# Binding a strand edge on a Sphingomonas acyl-CoA thioesterase

An exposed β-strand edge poses a chemical problem: its backbone groups can already hydrogen-bond with water, so a binder must replace those bonds while fitting the surrounding side chains. On this acyl-CoA thioesterase from Sphingomonas, the site combined an isoleucine-rich strand, a helix bearing charged residues and an alanine-rich tail.

Target sequence: MIATAASPGAQQDDEGYLLTGLGVIHPWLCDAMGHLTTRFYTAFFDDASWHLFAELGYVEATARAEGWGWADVVTTTEYKGEIGAGGLIRVKSRIIAIGNSSLAAEHLLCERSSGAVCARMEAKTVCFDLVARRSRPLPDSIRAAATGMLPAAAA

Starting binder: GKSATVYLRSAKNPSVKYFVTYDTDDDEIVVRWGGFTVEYDDIEKAKAYLNSISSEEAKINEFLSIVKLLR

Structure prediction before any mutation:
């Protein structure tokens, strides 16, 4: 056996995105106009970030025991279209930049039926040394996994 | 700062070019293409990566020799 990875990883689409979220736009996620509120766009994107980092091999309890974690540096969100109660959404995510101690990711919140992009979030996150209380280089395994996700011949 | 630059063709898709730079101000090798960016502060790791994405070994070696000289 069996140093070979046996389980299928998450599949990237032709543009390099992984499926990182599924959601139902329940009425209680919406404002008085019946549209998803900003705070819940943020919630969907935050959940997607956890799933993306899990695909890089991040396990929170292990990282904490090893003395490192993540700290968000900047996020930028573009709201492209409304989505209302009863809507179904997917979030898809990809790595777009790899620094010495940082990763940047792009997340798209899309309406399931049309594929329309309702919101886009770009996030930069740094690897943080919990003991020294400062940024640190990405763990080698995380950097290798993130590099392997990049589209080799992005069009 | 002083800098070095090279364009490398992608081995997988020759219509794609990597813009590779080094600047003494940042002391990092930066690879950019199509809105993507990868940075290396280690020359040997950068060399391994560049050889994995492009077949232009001579251009890679020349660029890295300049980086070593500037560093």
């Amino acid at each position: 056996m069996i140093a070979t990875a046996a389980s299928p990883g998450a599949q990237q689409d032709d543009e390099g995105y992984l499926l990182t979220g599924l959601g139902v736009i329940h009425p209680w996620l919406c404002d008085a106009m019946g549209h998803l509120t900003t705070r819940f766009y943020t919630a969907f994107f935050d959940d997607a970030s956890w799933h993306l980092f899990a695909e890089l091999g991040y396990v929170e309890a292990t990282a904490r025991a090893e003395g490192w974690g993540w700290a968000d540096v900047v996020t930028t969100t573009e709201y492209k279209g409304e989505i209302g109660a009863g809507g179904l959404i997917r979030v898809k995510s990809r790595i777009i930049a790899i620094g010495n101690s940082s990763l940047a990711a792009e997340h798209l919140l899309c309406e399931r039926s049309s594929g329309a992009v309702c919101a886009r979030m770009e996030a930069k996150t740094v690897c943080f040394d919990l003991v020294a209380r400062r940024s640190r280089p990405l763990p080698d395994s995380i950097r290798a996994a993130a590099t392997g996700m990049l589209p080799a011949a992005a069009a | 700062g002083k800098s070095a630059t090279v364009y490398l063709r992608s081995a997988k898709n020759p219509s794609v070019k990597y813009f590779v730079t080094y600047d003494t101000d940042d002391d990092e090798i930066v690879v950019r293409w199509g809105g993507f960016t990868v940075e290396y502060d280690d020359i040997e790791k950068a060399k391994a990566y560049l050889n994995s994405i492009s077949s232009e070994e001579a251009k890679i070696n020349e660029f890295l020799s300049i980086v070593k000289l500037l560093r």

The binder's fourth strand paired with the target backbone at Ile96 and Ile98. Its first helix met target Asp140 and Thr147, while a loop and several aromatic side chains met the tail, which runs from Leu150 onward.

Each trial applied swaps to the reference, meaning the best design up to that point. All gains, losses and structures described here were computational estimates, not measurements.

## Trial 1

The swaps were S15D, W33R and E39Y. Binder Ser15, in a loop, had no steady partner. Trp33, on the third strand, lay against target Leu150 and hydrogen-bonded to the Pro151 backbone. Glu39, on the pairing strand, touched target Gly99 and bonded through its backbone to Ile98 and Arg143.

The variant underperformed the start by a wide margin in silico. No reliable pose emerged, so the loss of tryptophan packing was only one possible cause.

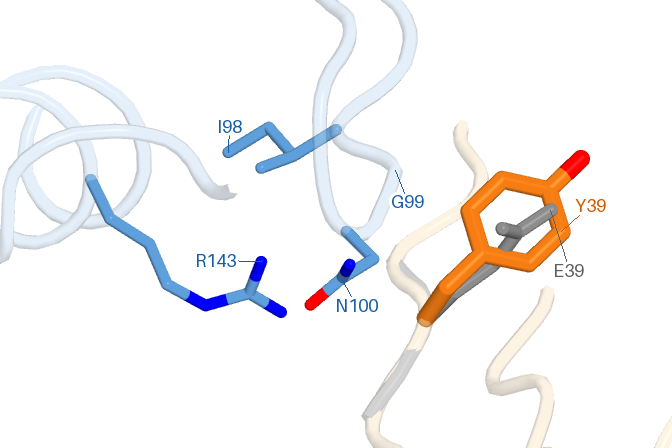
E39Y laid onto the reference pose, with the old side chain gray, the new one orange, and target Ile98, Gly99, Asn100 and Arg143 blue. Dashes in these pictures mark polar contacts in a single prediction; the text follows the consensus of the predictions, so the two can differ.

## Trial 2

This trial combined F36Y, V38I and K45R. On the pairing strand, Phe36 rested against target Arg94, Ile96, Leu150, Pro151 and Ala154, and Val38 against target Ile98. The binder's helical Lys45 formed a salt bridge with target Asp140.

In silico, the combination underperformed. Tyr36 hydrogen-bonded to target Arg94 but lost Ala154, while Ile38 additionally reached target Thr147 and Leu150. Arg45 kept the salt bridge but approached target Arg143. Repulsion between those arginines, or the cost of partly burying a hydroxyl, may have outweighed the added packing.

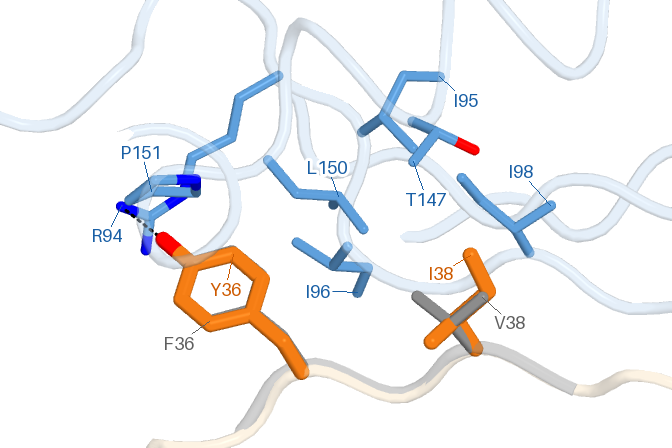
F36Y and V38I beside target Arg94, Ile96, Ile98, Thr147 and Leu150.

## Trial 3

S15D and T24S altered binder loop residues without steady target contacts, while E39M replaced the glutamate beside target Gly99.

This design outperformed the start in silico and became the reference. Met39 preserved the backbone bonds and also reached target Asn100, suggesting that a flexible, uncharged chain suited this loop. Binder Trp33 gained packing with target Pro151, and Val38 with target Leu150, although Phe36 lost target Leu150 and Tyr40 eased away from target Arg143. No swap was tested alone.

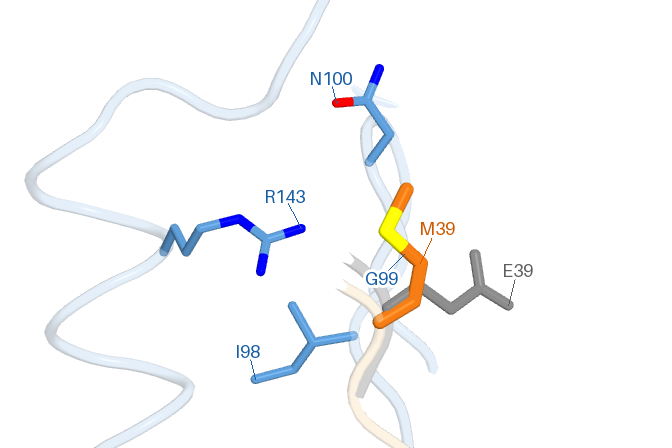
E39M beside target Ile98, Gly99, Asn100 and Arg143.

## Trial 4

Next came G35F, V38Q and D41N. Binder loop residues Gly35 and Asp41 grazed target Ile96 and Asn100, respectively, and Val38 sat against target Ile98 and Leu150.

The variant underperformed heavily in silico and could not be placed with confidence. A polar amide may have suited those hydrocarbon neighbours poorly, or the loop may have needed glycine's flexibility.

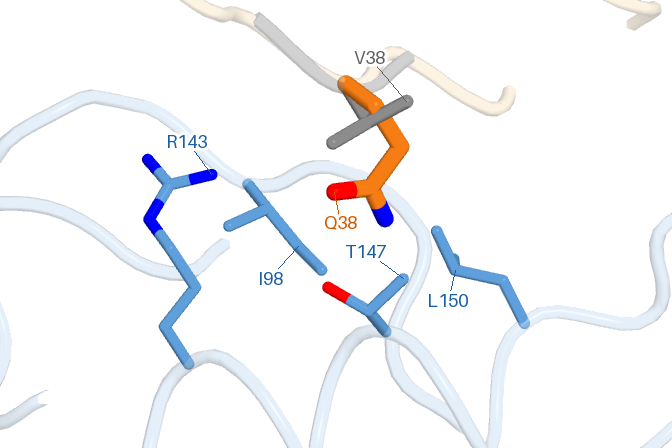
V38Q laid onto the reference pose near target Ile98, Arg143, Thr147 and Leu150.

## Trial 5

S10N, V38L and Y40L were tried together. Binder Ser10 brushed target Ala152 and Ala153 from a loop, Val38 contacted target Ile98 and Leu150, and Tyr40 skimmed target Arg143 and Thr147.

The result underperformed in silico. Asn10 gained a hydrogen bond to the target Ala152 backbone and Leu38 reached target Thr147, but Leu40 had no steady partner, and binder Asn13 and Tyr18 lost packing against the tail. Those losses may have outweighed the gains.

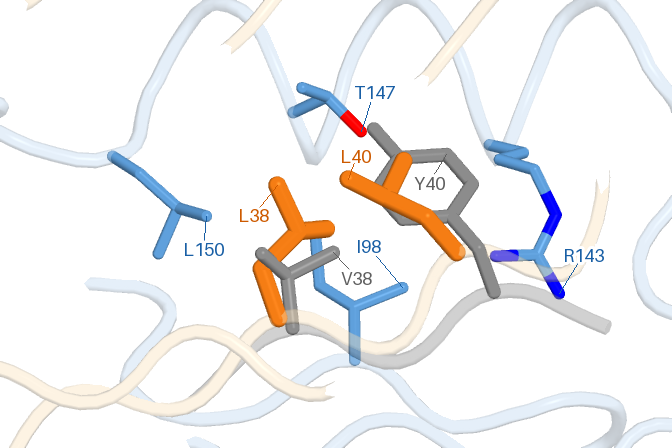
V38L and Y40L near target Ile98, Arg143, Thr147 and Leu150.

## Trial 6

F36Y, M39F and Y40F all fell on the pairing strand. Phe36 had covered target Arg94, Ile96 and Pro151, Met39 had lain along target Gly99 and Asn100, and Tyr40 had just reached the target helix.

Together the swaps greatly underperformed in silico, leaving no trustworthy pose. A rigid ring at binder position 39 may have fitted less readily than methionine, but no contacts were available to confirm this.

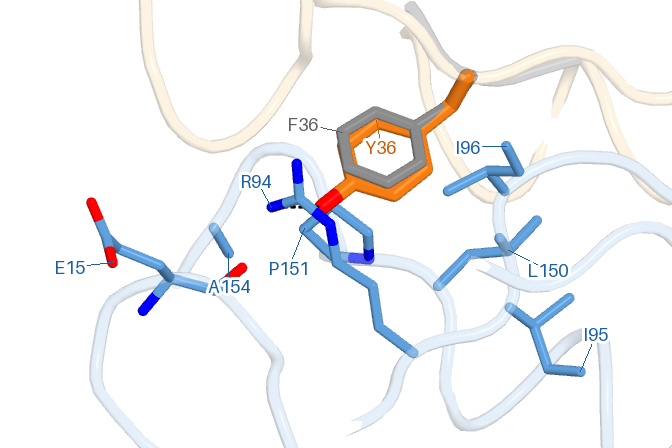
F36Y among target Arg94, Ile96, Leu150 and Pro151.

## Trial 7

The same strand received F36L, V38T and M39F. The old side chains had packed around target Ile96, Ile98 and Gly99, respectively.

This variant also underperformed severely in silico, and its placement was uncertain. Leucine removed a flat aromatic face, and threonine introduced a hydroxyl beside nonpolar target residues. Either change, or the new ring, could have contributed.

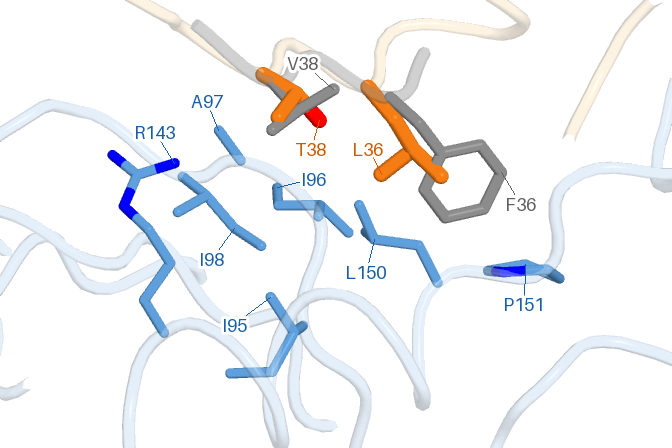
F36L and V38T laid onto the reference pose near target Ile96, Ile98, Leu150 and Pro151.

## Trial 8

V16A, T37S and D41S each shortened a side chain. The binder's loop residue Val16 had touched target Ala153 through Ala155, and Asp41 had grazed target Asn100. Thr37 had paired with the target backbone at Ile96 and Ile98 while touching Ala97.

The trimmed design outperformed the reference in silico and replaced it. Ser37 kept the backbone pairing without the Ala97 contact, Ala16 retained target Ala153 and Ala154, and Ser41 had no steady partner. Binder Tyr18 moved its hydrogen bond and packing from target Ala152 to Ala153, where binder Trp33 gained packing and Asn13 lost it. Smaller side chains may have let the tail settle more favorably.

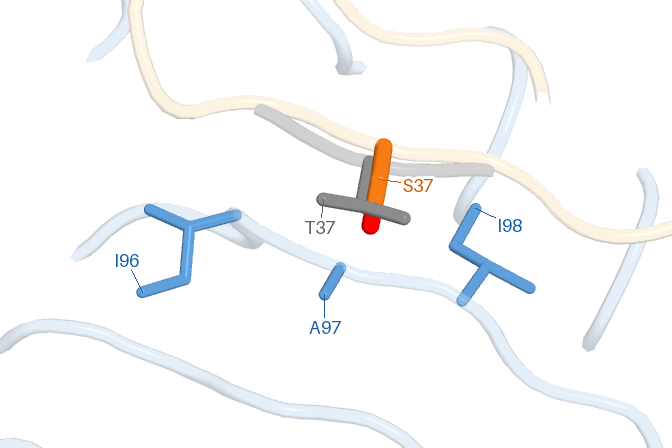
T37S opposite target Ile96, Ala97 and Ile98.

## Trial 9

D15S and S41D restored starting residues, alongside W33R. Binder Asp15 had brushed target Ala155, Ser41 had lacked a partner, and Trp33 had contacted target Leu150, Pro151 and Ala153.

In silico, this design underperformed by a large margin. Arg33 still bonded to the target Pro151 backbone and touched Ala153, but lost Leu150. Binder Ala16 and Tyr18 also lost tail contacts. This suggested that a hydrogen bond alone could not replace tryptophan's broad ring.

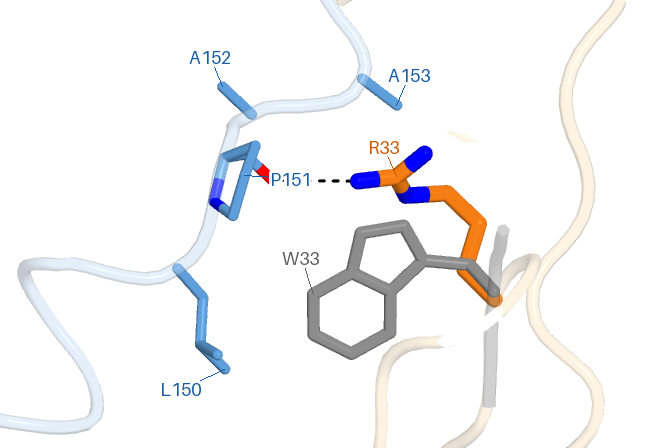
W33R beside target Leu150, Pro151, Ala152 and Ala153.

## Trial 10

The swaps were N13H, Y18H and F36Q. Binder Asn13, in a loop, and Tyr18, on the second strand, both bonded to the target Ala153 backbone. Phe36 covered target Arg94, Ile96 and Pro151.

The variant underperformed sharply in silico, with no dependable pose. The histidines may have missed the tail's backbone, while glutamine offered little nonpolar surface to the patch around target Ile96.

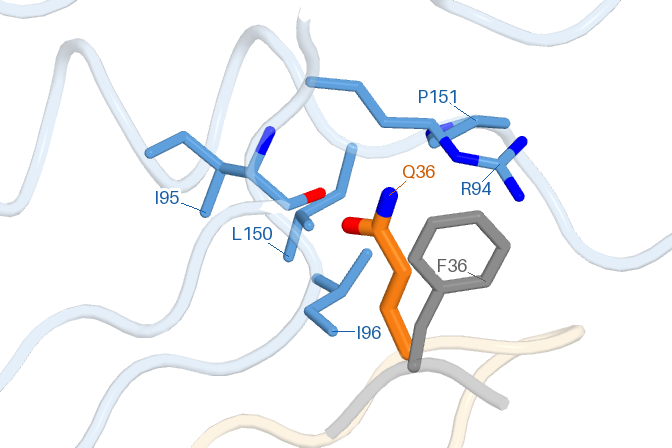
F36Q laid onto the reference pose near target Arg94, Ile96 and Pro151.

## Trial 11

N13L, S37N and Y40H replaced, respectively, a hydrogen-bond partner of target Ala153, a residue paired with target Ile96 and Ile98, and a ring skimming the target helix.

The design underperformed greatly in silico, and its binding geometry was unresolved. Leucine cannot form side-chain hydrogen bonds, and asparagine generally favors strands less than serine does, so either might have contributed.

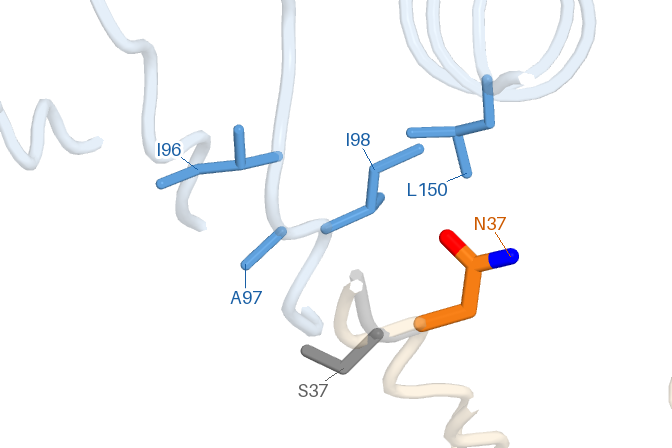
S37N laid onto the reference pose near target Ile96, Ala97 and Ile98.

## Trial 12

K12E and A16R changed charges in a binder loop, accompanied by F36L. Lys12 had grazed target Ala152, Ala16 had touched target Ala153 and Ala154, and Phe36 had covered the target's Ile96 patch.

This set underperformed substantially in silico and yielded no convincing pose. Arginine may have crowded the tail, or leucine may have covered the patch poorly.

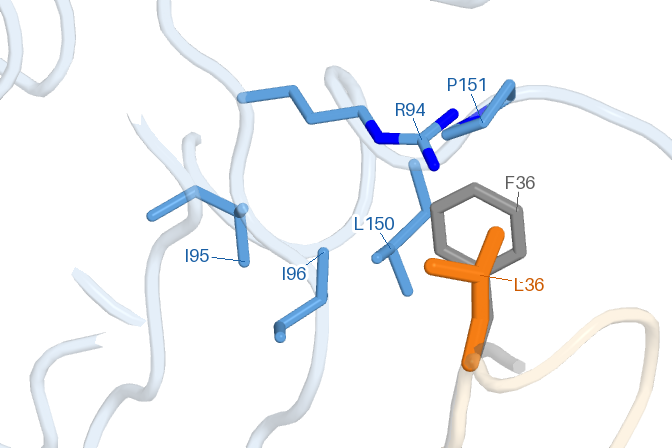
F36L beside target Arg94, Ile96, Leu150 and Pro151.

## Trial 13

F36Y and S37D came with Y49M. Binder Phe36 had packed around target Ile96, Ser37 had paired with the target strand, and Tyr49, on the first helix, had leaned on target Thr147.

The variant underperformed by far in silico and lacked a reliable pose. Aspartate's low preference for strands offered one explanation, though both aromatic positions changed too.

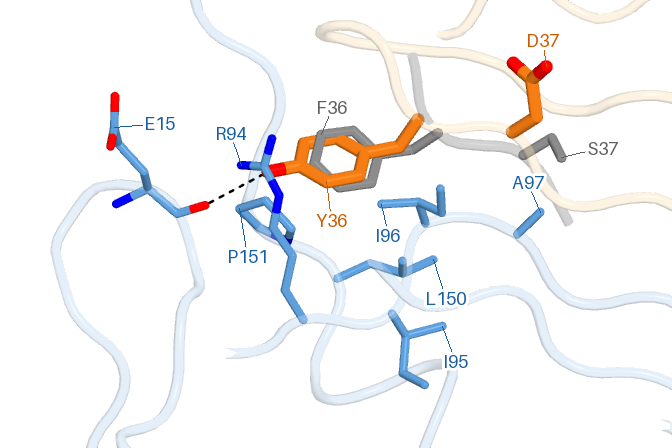
F36Y and S37D near target Arg94, Ile96, Ala97 and Pro151.

## Trial 14

F36W, S37T and V38A altered consecutive binder residues that had, in turn, covered the target's Ile96 patch, paired with its backbone and touched its Ile98.

In silico, the design underperformed heavily, without a credible pose. Threonine had supported pairing in earlier references, so an oversized tryptophan or an undersized alanine seemed the likelier cause.

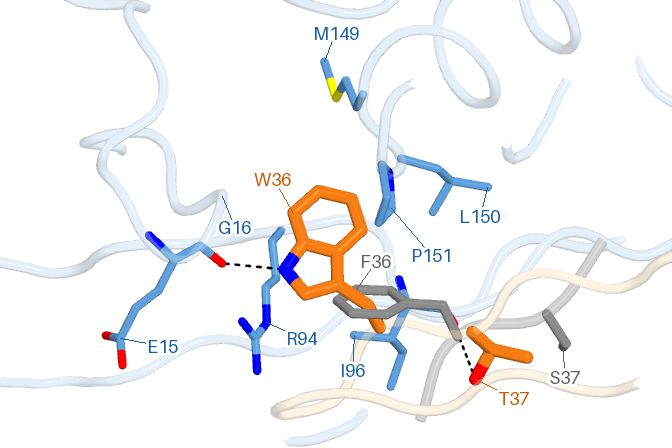
F36W and S37T near target Arg94, Ile96, Leu150 and Pro151.

## Trial 15

This trial joined N13I, F36I and M39W. Binder Asn13 had bonded to target Ala153, Phe36 had contacted target Arg94, Ile96 and Pro151, and Met39 had touched target Gly99 and Asn100.

The variant underperformed markedly in silico, and its pose shifted. Ile13 lost the hydrogen bond, Ile36 lost target Arg94, and Trp39 kept only its backbone bonds. Binder Val38 also left target Ile98. Backbone pairing apparently could not compensate for poorer side-chain fit.

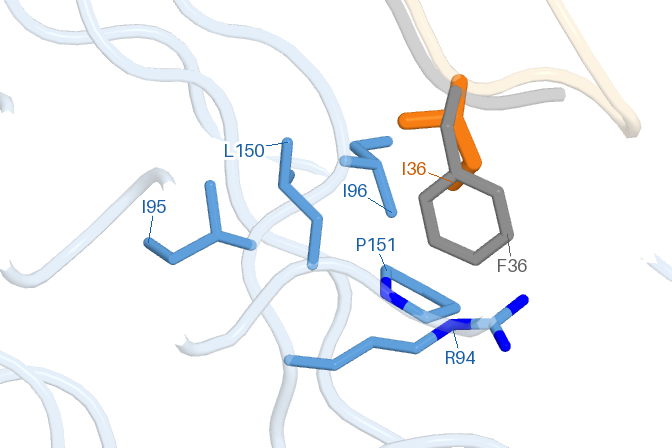
F36I beside target Arg94, Ile96, Leu150 and Pro151.

## Trial 16

The swaps were W33M, M39V and Y49S. Binder Trp33 had engaged the target tail, Met39 the target's Gly99 and Asn100, and Tyr49 its Thr147.

The combination underperformed severely in silico and could not be positioned reliably. The smaller side chains probably gave up packing, and methionine could not reproduce tryptophan's side-chain hydrogen bonding.

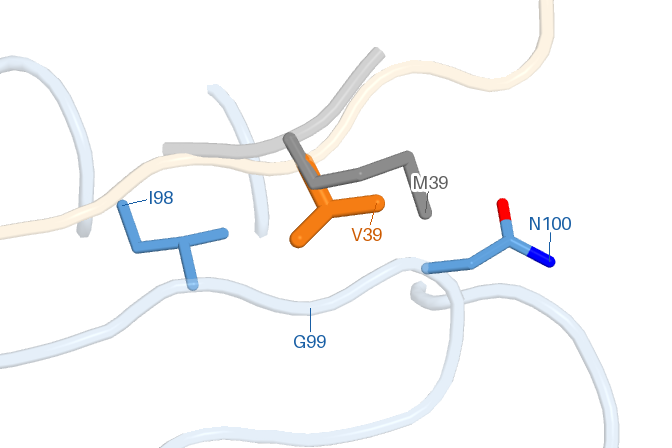
M39V laid onto the reference pose near target Ile98, Gly99 and Asn100.

## Trial 17

F19E and L69E accompanied V38I. Binder Phe19, on the second strand, and Leu69, on the second helix, had no steady target contacts, while Val38 touched only target Ile98.

This design outperformed the reference in silico, and its swaps were kept. Ile38 spanned target Ile98, Thr147 and Leu150, plausibly filling the space between strand, helix and tail. Neither glutamate made steady contact, so the interface did not explain any part they played. V38I had also appeared in the underperforming trial 2, so the accompanying changes evidently mattered.

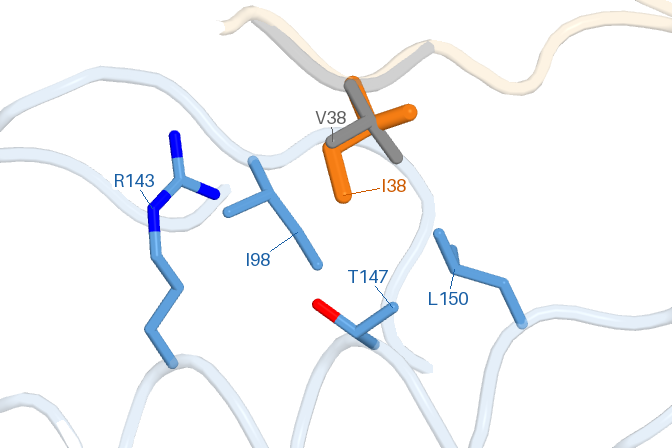
V38I among target Ile98, Arg143, Thr147 and Leu150.

## The resulting design

The best design came from trial 17 and carried S15D, V16A, F19E, T24S, T37S, V38I, E39M, D41S and L69E. It far outperformed the start in silico, and its interface was predicted with confidence.

Final binder: GKSATVYLRSAKNPDAKYEVTYDSDDDEIVVRWGGFSIMYSDIEKAKAYLNSISSEEAKINEFLSIVKELR

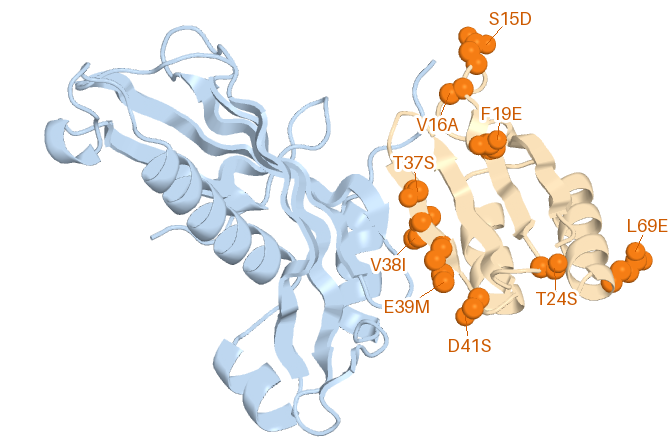
The final complex, with the target pale blue, the binder pale orange and side chains differing from the start as orange spheres.

## What the target wanted from a binder

The predictions favored a strand paired with target Ile96 and Ile98 through the backbone of binder positions 37 and 39. Along it, they preferred phenylalanine at 36, a small serine at 37, a branched, nonpolar isoleucine at 38 and a flexible methionine at 39. At the target tail, they favored hydrogen bonds from binder Asn13, Tyr18 and Trp33, with packing from both rings and a small Ala16. Binder Tyr49 maintained contact with target Thr147.

Because swaps came in groups, the warnings remained inferences. The predictions disfavored designs that replaced binder Asn13, Trp33 or Phe36, put asparagine or aspartate at 37, made 38 polar or very small, or placed an aromatic ring or valine at 39.